# Fitting a minibinder to a CRAL-TRIO domain-containing protein

This site poses a problem of mixed chemistry. Its helices present leucine, isoleucine and methionine side chains among serines, threonines and a few charges, so a binder has to cover greasy surface without stranding polar groups away from water. The target is a CRAL-TRIO domain-containing protein from butterflies (Papilionoidea), possibly a single domain of it, and the binder is a helical miniprotein of 90 residues. All structures and binding outcomes here are computational estimates, and none has been measured.

Target sequence: MADNSKTHEATKAIEQMREWINTQPHLPKDIDDYLLLRFAHSCYYDLEKAKVAADLFFTFRADNSSFITDRDPLSPHMQKILSIINIGYLKLPGKRNLWVYQINDPGLNIYEYMLDVKLFFLSTDAWLLSNDELEESDIVIMDVKDISLKFLTKYSMSVAKKVAKYQEEVVPIRLKQVHIVNTPVVMDTIYGLMKPFLKKELTDLIYFHQPNSQTLYKYLDKEELPEDYGGTRPKMEELNKSIVELIMKYRERLNEKLWVAIDKKSKNKSSADKSSTESSSFRSLGID

Starting binder: MTKKEKKLKELAEKMVKVSNFSDSFKEEAEEVLKNDELDLELYMFINQVLIASYEKQKKENGDDSDDSDETKEAMKESKKYLKKVEKEES

Backbone model:
């Protein structure tokens, strides 16, 4: 399959996105061409939508810096969450990318929701830095076998709404299906409470599969799956090693404030410059 | 604990006690409700989850003709109080 990153359409999209970026004082100016291309590609080359997604990508990070900071993969807290979550990434026929998130914490004694969120951003940012081949579609499996009512004491509705908005409108992928597998009642219920805050375009992509059900195989060929799910591809534990290696490869960049919209400090250097009057930023929570 | 938190805790405990939830589900809910660090948002969320779980179970098992009067009243009381709290906190 030809690499779409070198087509005339891709070249033109990068040029137009770069021109637009240069007119936006709050956006970083040293953004890689390939990231600009991912915004265009994920929006099917509708550049007005791609500009909106790019703006949100950088401003969301400025407004929600706790999701992308203090996430060193070697830190004790990130090692803690990495010990219970396996992430798998597989390429399937037809330029389909398969992402699998598998929680392995019986009793939820280790799990922390904010660390799970940090890991999502850490792994996704590592993947974006890898400049992997452009996909035609992305498919997600979320294995929630160890989620229980105890999860309610760890959950934050406000954080979850922000993450969902990032997944719906911001992350530069072509999401086609989300499969929630090994679903307990609590996950169905959480979804039901979240659903009014989600776009129909996302909710139409979400499928729930009960433990021991064969219904996942209506959507994905069994042999395309990791061994954990009845397939012939490597176990999740092995696939996770590749994601950890990718995170480690980009560790130094991932420990910086990567891809954050620029906060233009005031011109308070004109006279006394000792005034550290901080303007209110409560209106900068732009996820509403 | 505030008055709202105490009331929501009591409502959740009642729903767990009187419902036809599985023994394992009830045990999990009781353990969650023993947590002294829950705030208003979490008590509201727990009540919403219990009500939604009851309604899902009812759909899967038919209408509510098989439920005790005590179960039906507990769910109605929690729904009513949740709406009151949501309005006051909005």
């Amino acid at each position: 399959m030809a690499d779409n990153s070198k087509t005339h359409e891709a070249t033109k999209a990068i040029e137009q996105m770069r021109e637009w970026i240069n007119t936006q004082p709050h956006l970083p100016k040293d953004i890689d061409d390939y990231l600009l291309l991912r915004f265009a590609h994920s929006c099917y080359y509708d550049l007005e939508k791609a500009k909106v997604a790019a703006d949100l990508f950088f401003t969301f990070r400025a407004d929600n810096s706790s999701f992308i900071t203090d996430r060193d993969p070697l830190s004790p807290h990130m090692q803690k969450i990495l010990s219970i979550i396996n992430i798998g990434y597989l390429k399937l026929p037809g330029k389909r990318n398969l992402w699998v998130y598998q929680i392995n914490d019986p009793g939820l004694n280790i799990y922390e929701y904010m660390l799970d969120v940090k890991l999502f951003f850490l792994s996704t940012d590592a993947w974006l830095l890898s400049n992997d081949e452009l996909e035609e579609s992305d498919i997600v499996i979320m294995d929630v076998k160890d989620i229980s009512l105890k999860f309610l004491t760890k959950y934050s509705m406000s954080v979850a709404k922000k993450v969902a908005k990032y997944q719906e409108e911001v992350v530069p992928i072509r999401l086609k299906q989300v499969h929630i597998v090994n679903t307990p009642v609590v996950m169905d219920t959480i979804y039901g409470l979240m659903k009014p805050f989600l776009k129909k375009e996302l909710t139409d992509l979400i499928y729930f599969h009960q433990p021991n059900s064969q219904t996942l195989y209506k959507y994905l060929d069994k042999e395309e799956l990791p061994e954990d799910y009845g397939g012939t591809r490597p176990k999740m534990e092995e696939l996770n090693k590749s994601i950890v290696e990718l995170i480690m490869k980009y560790r130094e960049r991932l420990n910086e404030k990567l891809w954050v919209a620029i906060d233009k400090k005031s011109k308070n250097k004109s006279s006394a410059d000792k005034s550290s009057t901080e303007s209110s930023s409560f209106r900068s929570l732009g996820i509403d | 604990m505030t008055k709202k938190e105490k009331k929501l805790k009591e409502l959740a405990e009642k729903m767990v006690k009187v419902s036809n939830f599985s023994d394992s589900f009830k045990e999990e809910a009781e353990e969650v409700l023993k947590n002294d660090e829950l705030d208003l948002e979490l008590y509201m969320f727990i009540n919403q989850v219990l009500i939604a779980s009851y309604e899902k179970q009812k759909k899967e098992n038919g209408d509510d003709s098989d439920d005790s009067d005590e179960t039906k009243e507990a769910m109605k009381e929690s729904k009513k109080y949740l709406k009151k709290v949501e309005k006051e906190e909005s």

In the starting model, binder helix 2 gathers Phe25, Glu28 and Val32 around target Leu149, while Val32, Leu38 and Leu42 cover target Thr153. Binder helix 3 brings Phe45, Ile46 and Val49 against target Leu152, and further along its Lys56 forms a salt bridge with target Asp188. Each variant is made from, and compared with, the best design so far, called the parent.

## V32W/S53H

The V32W/S53H variant, modelled with the target, is seemingly a far weaker binder. In the parent, Val32 rests against target Leu149 and Thr153, while Ser53 on helix 3 only grazes target Val185 and Thr189. The variant cannot be placed reliably, so its contacts are unknown. An indole may be too large for the valine's niche, though the histidine could also be responsible.

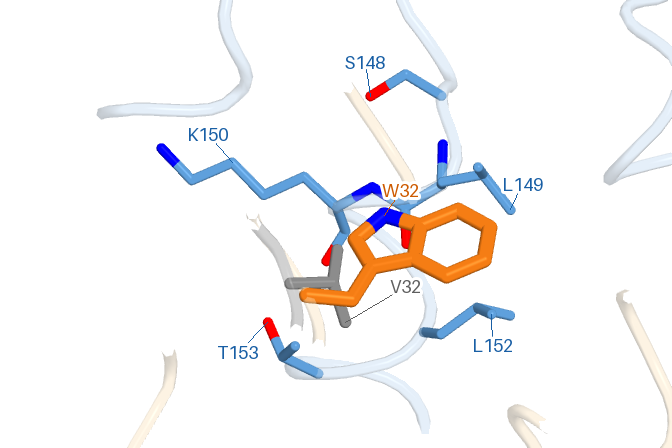
V32W superimposed on the parent's pose near target Leu149 and Thr153, with the old side chain gray, the new one orange and target residues blue. Dashes in these pictures mark polar contacts in a single prediction; the text follows the consensus of the predictions, so the two can differ.

## Q48I/A52Y/K56R

Once Q48I/A52Y/K56R is introduced, the predicted interaction persists essentially unaltered. Along helix 3, Ile48 gives up the glutamine's contact with target Leu193, and Tyr52 hardly reaches the surface. Arg56 keeps the salt bridge to target Asp188, adding packing against Val185 and a hydrogen bond to Gln210. The binder also shifts, taking Leu38 and Leu42 off target Thr153, so gains and losses may cancel. The parent stays.

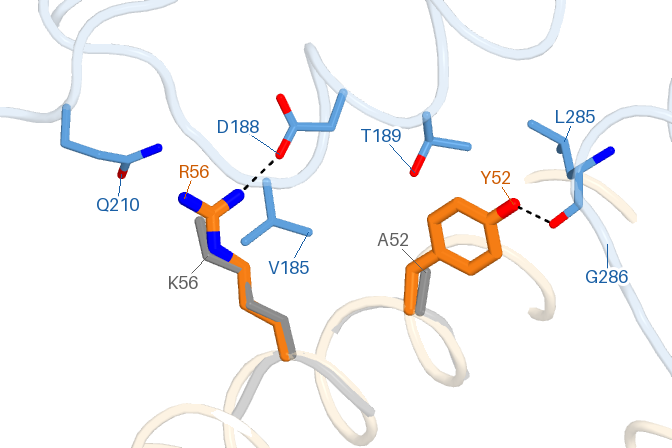
K56R and A52Y near target Val185, Asp188, Thr189 and Gln210, with the parent superimposed on the new pose.

## F45H/V49S

The F45H/V49S variant is predicted to keep about the same affinity. Phe45 on helix 3 spans target Leu152, Tyr155, Met157, Ile190 and Leu193, whereas histidine reaches only the leucines. Ser49 retains target Thr189 but lets go of Leu152. Elsewhere the binder's Lys56 loses its salt bridge and Glu28 gains a hydrogen bond to target Ser148. The contacts do not really explain why so much lost packing costs so little. Neither mutation is kept.

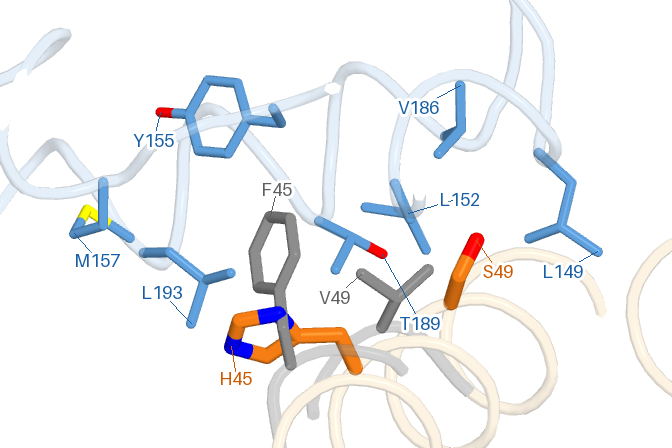
F45H and V49S with target Leu152, Tyr155, Met157, Thr189 and Leu193.

## L38I/V49A

Modelled in the complex, L38I/V49A seems no different as a binder. Loop residue 38 loses its contact with target Thr153, and Ala49 merely brushes the surface where valine met target Leu152 and Thr189. Other binder residues may compensate: Leu42 now reaches target Leu152, and Glu28 hydrogen-bonds to target Ser148 and the Lys150 backbone. The starting design remains the parent.

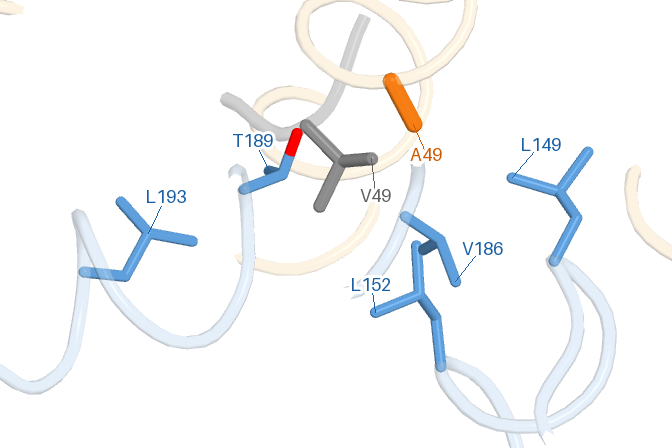
V49A with target Leu149, Leu152, Val186 and Thr189.

## A29M/L42M

With A29M/L42M in place, the computed interaction strengthens. Ala29 on helix 2 scarcely reaches target Leu149, but methionine lies against both Leu149 and Leu152, as suits a long, flexible, nonpolar chain. Met42 covers target Thr153 just as leucine does, and the neighbouring binder Glu41 gains hydrogen bonds to target Ser156 and Ser158. Extra burial at position 29 is a plausible cause, although the mutations are not tested separately. This variant becomes the parent.

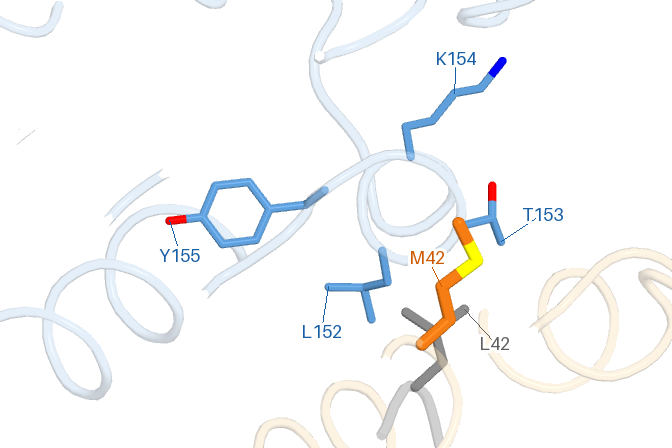
L42M beside target Leu152, Thr153, Lys154 and Tyr155.

## F25L/L40R

The F25L/L40R variant loses a great deal of predicted affinity. The parent's Phe25 lies against target Leu149, whereas Leu40 on helix 3 makes no consistent contact, and the variant has no dependable binding geometry. A smaller side chain at 25 may cover target Leu149 poorly, or a charge at 40 may disturb the binder's own fold. Both are dropped.

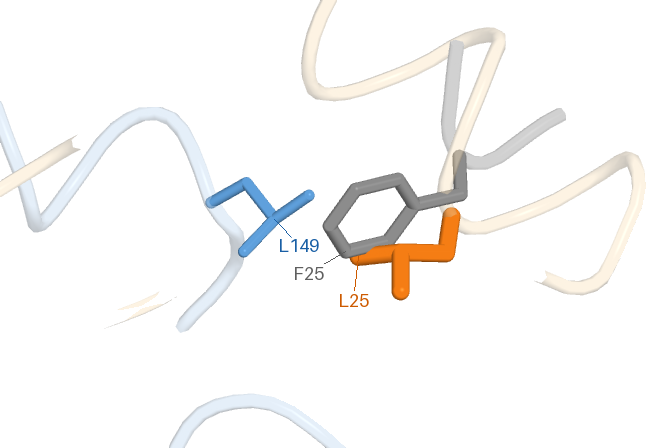
F25L next to target Leu149.

## E28R/N35G

In the modelled complex, E28R/N35G appears to be a much weaker binder. Glu28 leans on target Leu149 in the parent, and Asn35, in the loop after helix 2, skims target Thr153. No convincing placement emerges for the variant. Arginine reverses a charge near target Lys150, and glycine may loosen the loop, so either could contribute. The parent is retained.

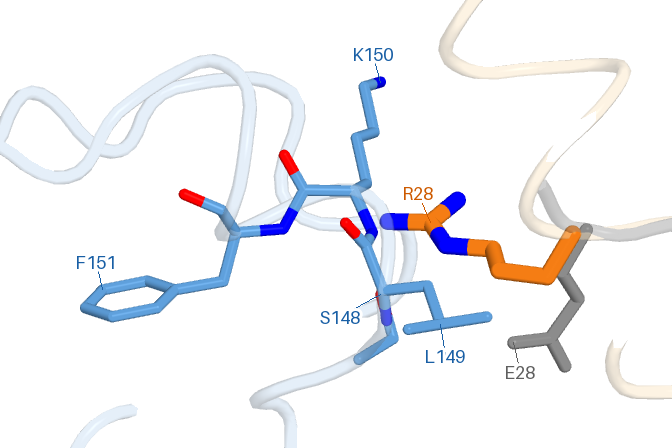
E28R superimposed on the parent's pose, with target Ser148, Leu149, Lys150 and Phe151.

## V32L/V49T/E86M

Once V32L/V49T/E86M is introduced, the predicted interaction weakens sharply. In the parent, Val32 touches target Leu149 and Thr153, Val49 touches target Leu152 and Thr189, and Glu86 on helix 4 has no regular partner on the target. The variant's pose is too uncertain to read, and it is discarded. Since serine and alanine are tolerated at 49 in earlier variants, suspicion leans toward the longer side chain at 32, without clearing the other mutations.

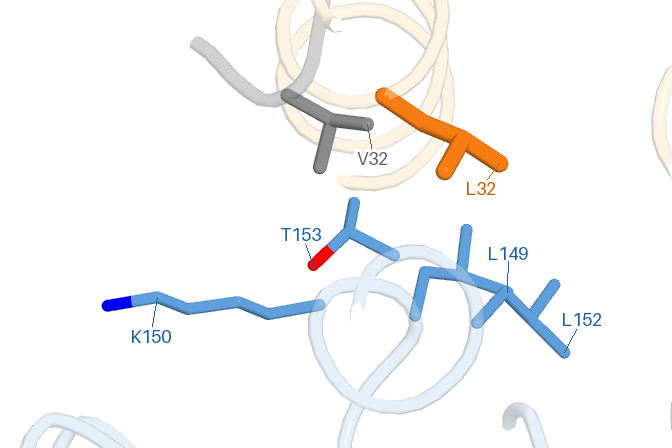
V32L with target Leu149, Lys150, Leu152 and Thr153.

## F25L/E28L/E89D

The F25L/E28L/E89D variant is expected to lose much of its affinity. It alters Phe25 and Glu28, both resting on target Leu149, along with a helix 4 residue that makes no lasting contact, and it finds no well-defined position on the target. F25L has now appeared in two large losses, which suggests that the aromatic ring matters but does not isolate it. The parent stands.

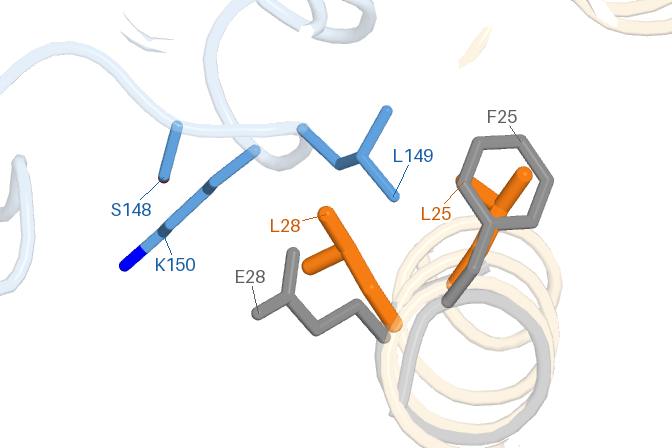
E28L and F25L superimposed on the parent's pose near target Ser148, Leu149 and Lys150.

## N35D/M42N/Q48K

The N35D/M42N/Q48K variant, modelled with the target, is seemingly a stronger binder. Asn42 trades methionine's packing against target Thr153 for a hydrogen bond to the backbone of target Tyr155. Asp35 still only skims target Thr153, and Lys48 lies along target Leu193 as glutamine does. A short amide is well suited to an accessible backbone group, so position 42 offers the most visible explanation, though the new charges may also count. All three mutations are carried forward.

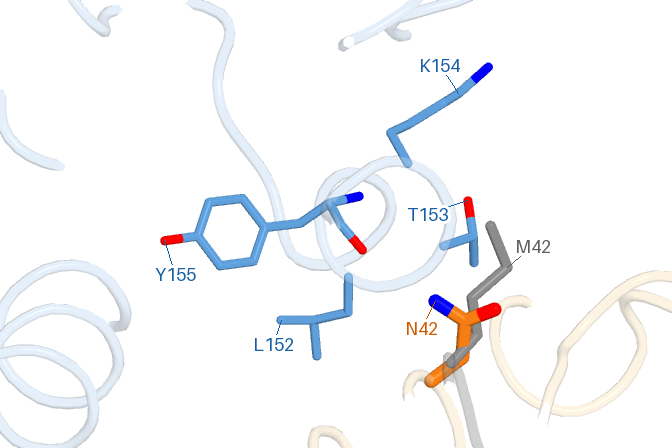
M42N beside target Thr153, Lys154 and Tyr155.

## V32Q/I46Y

With V32Q/I46Y introduced, the computed interaction becomes far weaker. The parent's Val32 sits against target Leu149 and Thr153, and its Ile46 against target Leu152; the variant gives no trustworthy arrangement to compare. Both mutations put longer, more polar side chains where compact hydrocarbons meet leucines, which could cause crowding or bury unsatisfied polar groups. Neither is kept.

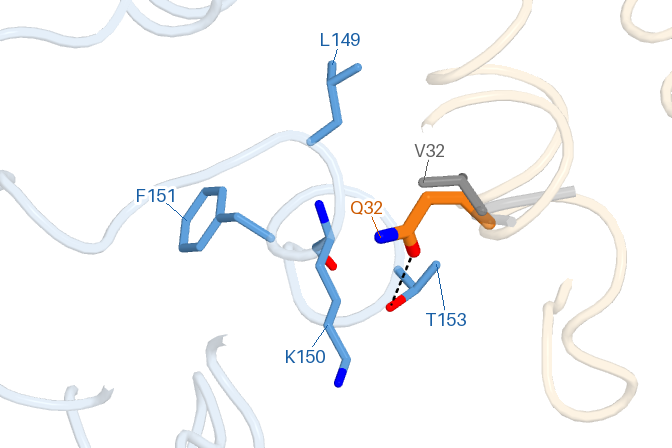
V32Q with target Leu149, Lys150, Phe151 and Thr153.

## E28P/A52M

The E28P/A52M variant loses predicted affinity. Pro28 still touches target Leu149, and Met52 settles onto target Thr189, Gly192 and Leu193, a patch that alanine only brushes. The contacts alone therefore do not account for the loss. Proline lacks the backbone amide hydrogen that a helix uses, so strain in helix 2 may outweigh the added packing. The parent is unchanged.

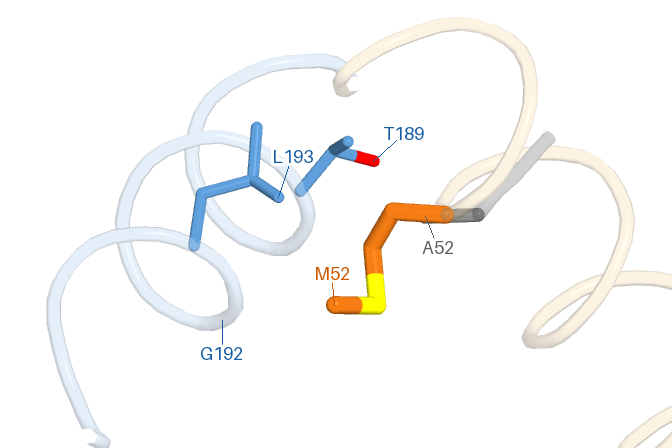
A52M with target Thr189, Gly192 and Leu193.

## E41F/I46G/S53Y

Modelled in the complex, E41F/I46G/S53Y looks like a far weaker binder. The parent's Glu41 lies against target Ser156 and Met157 and accepts hydrogen bonds from the backbone of Met157 and Ser158. Phenylalanine keeps the Met157 contact but cannot make those bonds. Gly46 nearly loses target Leu152 and probably destabilizes helix 3, and the new contact between Tyr53 and target Val185 evidently does not compensate. The variant is set aside.

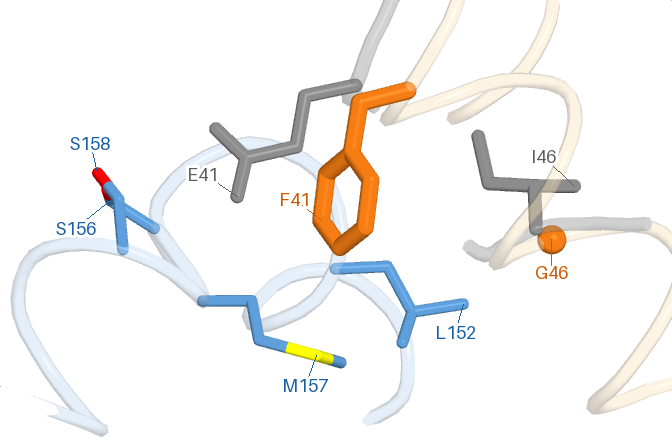
E41F and I46G with target Leu152, Ser156, Met157 and Ser158.

## F45L/I46V/K48Y

Once F45L/I46V/K48Y is introduced, the predicted interaction stays much as it was. Leu45 keeps target Leu152 and Tyr155 but falls short of Met157, Ile190 and Leu193. Val46 still meets target Leu152, and Tyr48 takes over lysine's contact with target Leu193. Position 45 again seems more forgiving than its broad footprint suggests, but the parent remains.

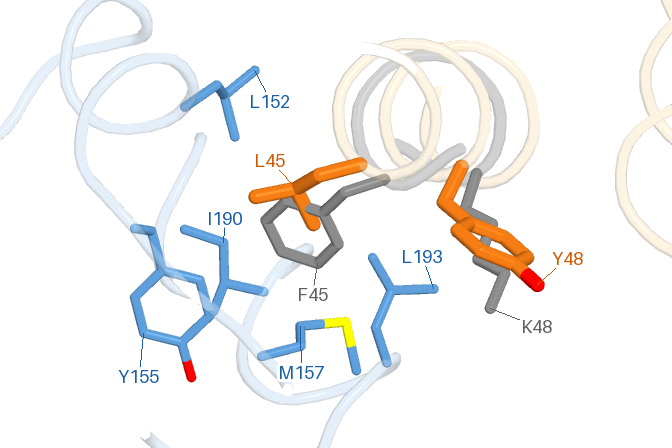
F45L and K48Y with target Leu152, Tyr155, Met157, Ile190 and Leu193.

## D36P/V49F

The D36P/V49F variant gains predicted affinity. In this parent Val49 touches target Leu152 and Leu193, whereas phenylalanine extends across target Leu149, Leu152, Val186, Thr189 and Ile190, linking both helical stretches of the site. Binder Ile46 comes off target Leu152, and binder Asp35 closes onto target Thr153. Burial of the ring is the likeliest explanation. Residue 36 makes no persistent contact in either form, but proline might help by stiffening the loop. Both mutations enter the parent.

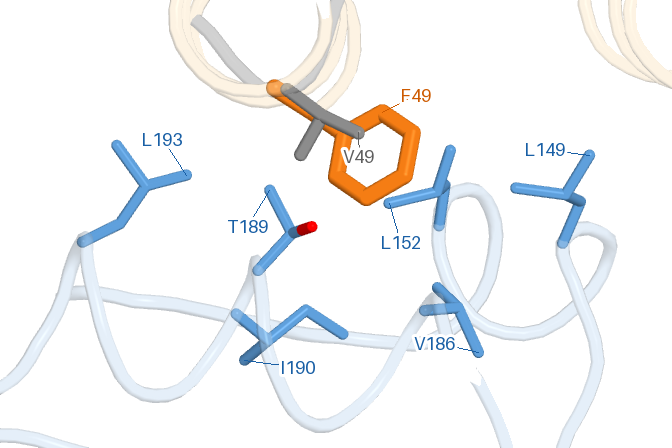
V49F among target Leu149, Leu152, Val186, Thr189 and Ile190.

## N20S/S24K/D35N

The N20S/S24K/D35N variant, modelled with the target, is seemingly no different as a binder. Loop position 20 and helix 2 position 24 make no sustained contact before or after, and Asn35 rests on target Thr153 just as aspartate does. That contact apparently does not need a negative charge. The mutations are not adopted.

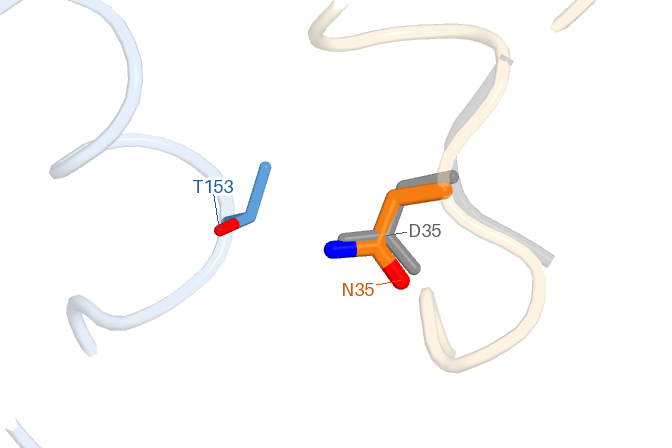
D35N next to target Thr153.

## F25I/E28L

With F25I/E28L in place, the modelled interaction weakens greatly. Ile25 only grazes target Leu149, where phenylalanine lies firmly against it, although Leu28 preserves glutamate's contact with that residue. Binder Val32 also loses target Leu149, and binder Asp35 loses target Thr153, as though helix 2 and its loop were less well seated. Either mutation could be the cause, and the parent is kept.

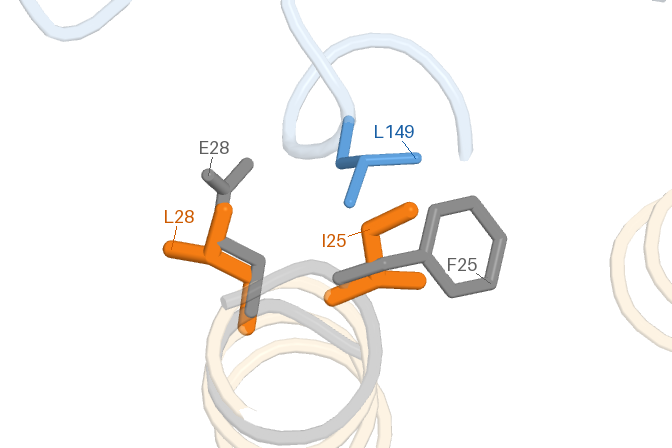
E28L and F25I beside target Leu149.

## The resulting design and what the target wants

The best design is the D36P/V49F variant, which carries A29M/N35D/D36P/L42N/Q48K/V49F relative to the start. It is predicted to bind far better than the starting design, and its interface is modelled with confidence.

Final binder: MTKKEKKLKELAEKMVKVSNFSDSFKEEMEEVLKDPELDLENYMFINKFLIASYEKQKKENGDDSDDSDETKEAMKESKKYLKKVEKEES

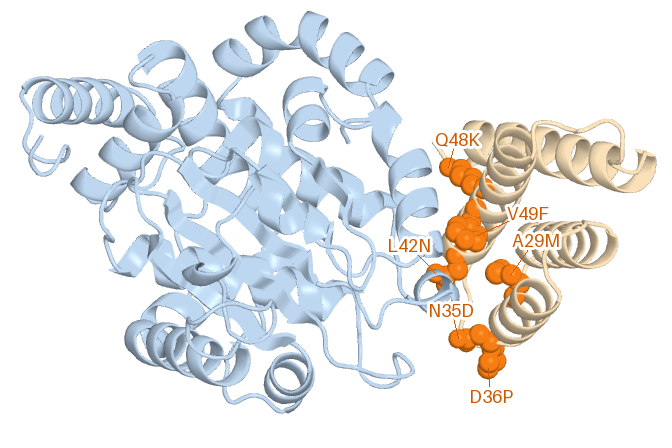
The whole final complex, with the target pale blue, the binder pale orange and side chains that differ from the start as orange spheres.

The predictions favor a hydrophobic centre built around target Leu149 and Leu152. On the binder, that means a long nonpolar side chain such as Met29 and an aromatic Phe49 that reaches on to target Val186, Thr189 and Ile190. Binder Phe45 covers the adjoining patch, though variants with histidine or leucine there hold level.

At the rim, the models favor polar partners: binder Glu41 for the hydrogen-bond donors of target Ser156 to Ser158, and a small amide at 42, although its bond to target Tyr155 is not among the final model's contacts. Lysine or arginine at binder position 56 can pair with target Asp188, and position 48 accepts varied side chains.

The predictions argue most consistently for leaving binder Phe25, Glu28 and Val32 in place around target Leu149, since every variant that changes one of them fares worse. They also discourage proline or glycine within the contacting helices, and trading Glu41 for a hydrophobic ring. Because every mutation is tested in company with others, each of these preferences remains an inference.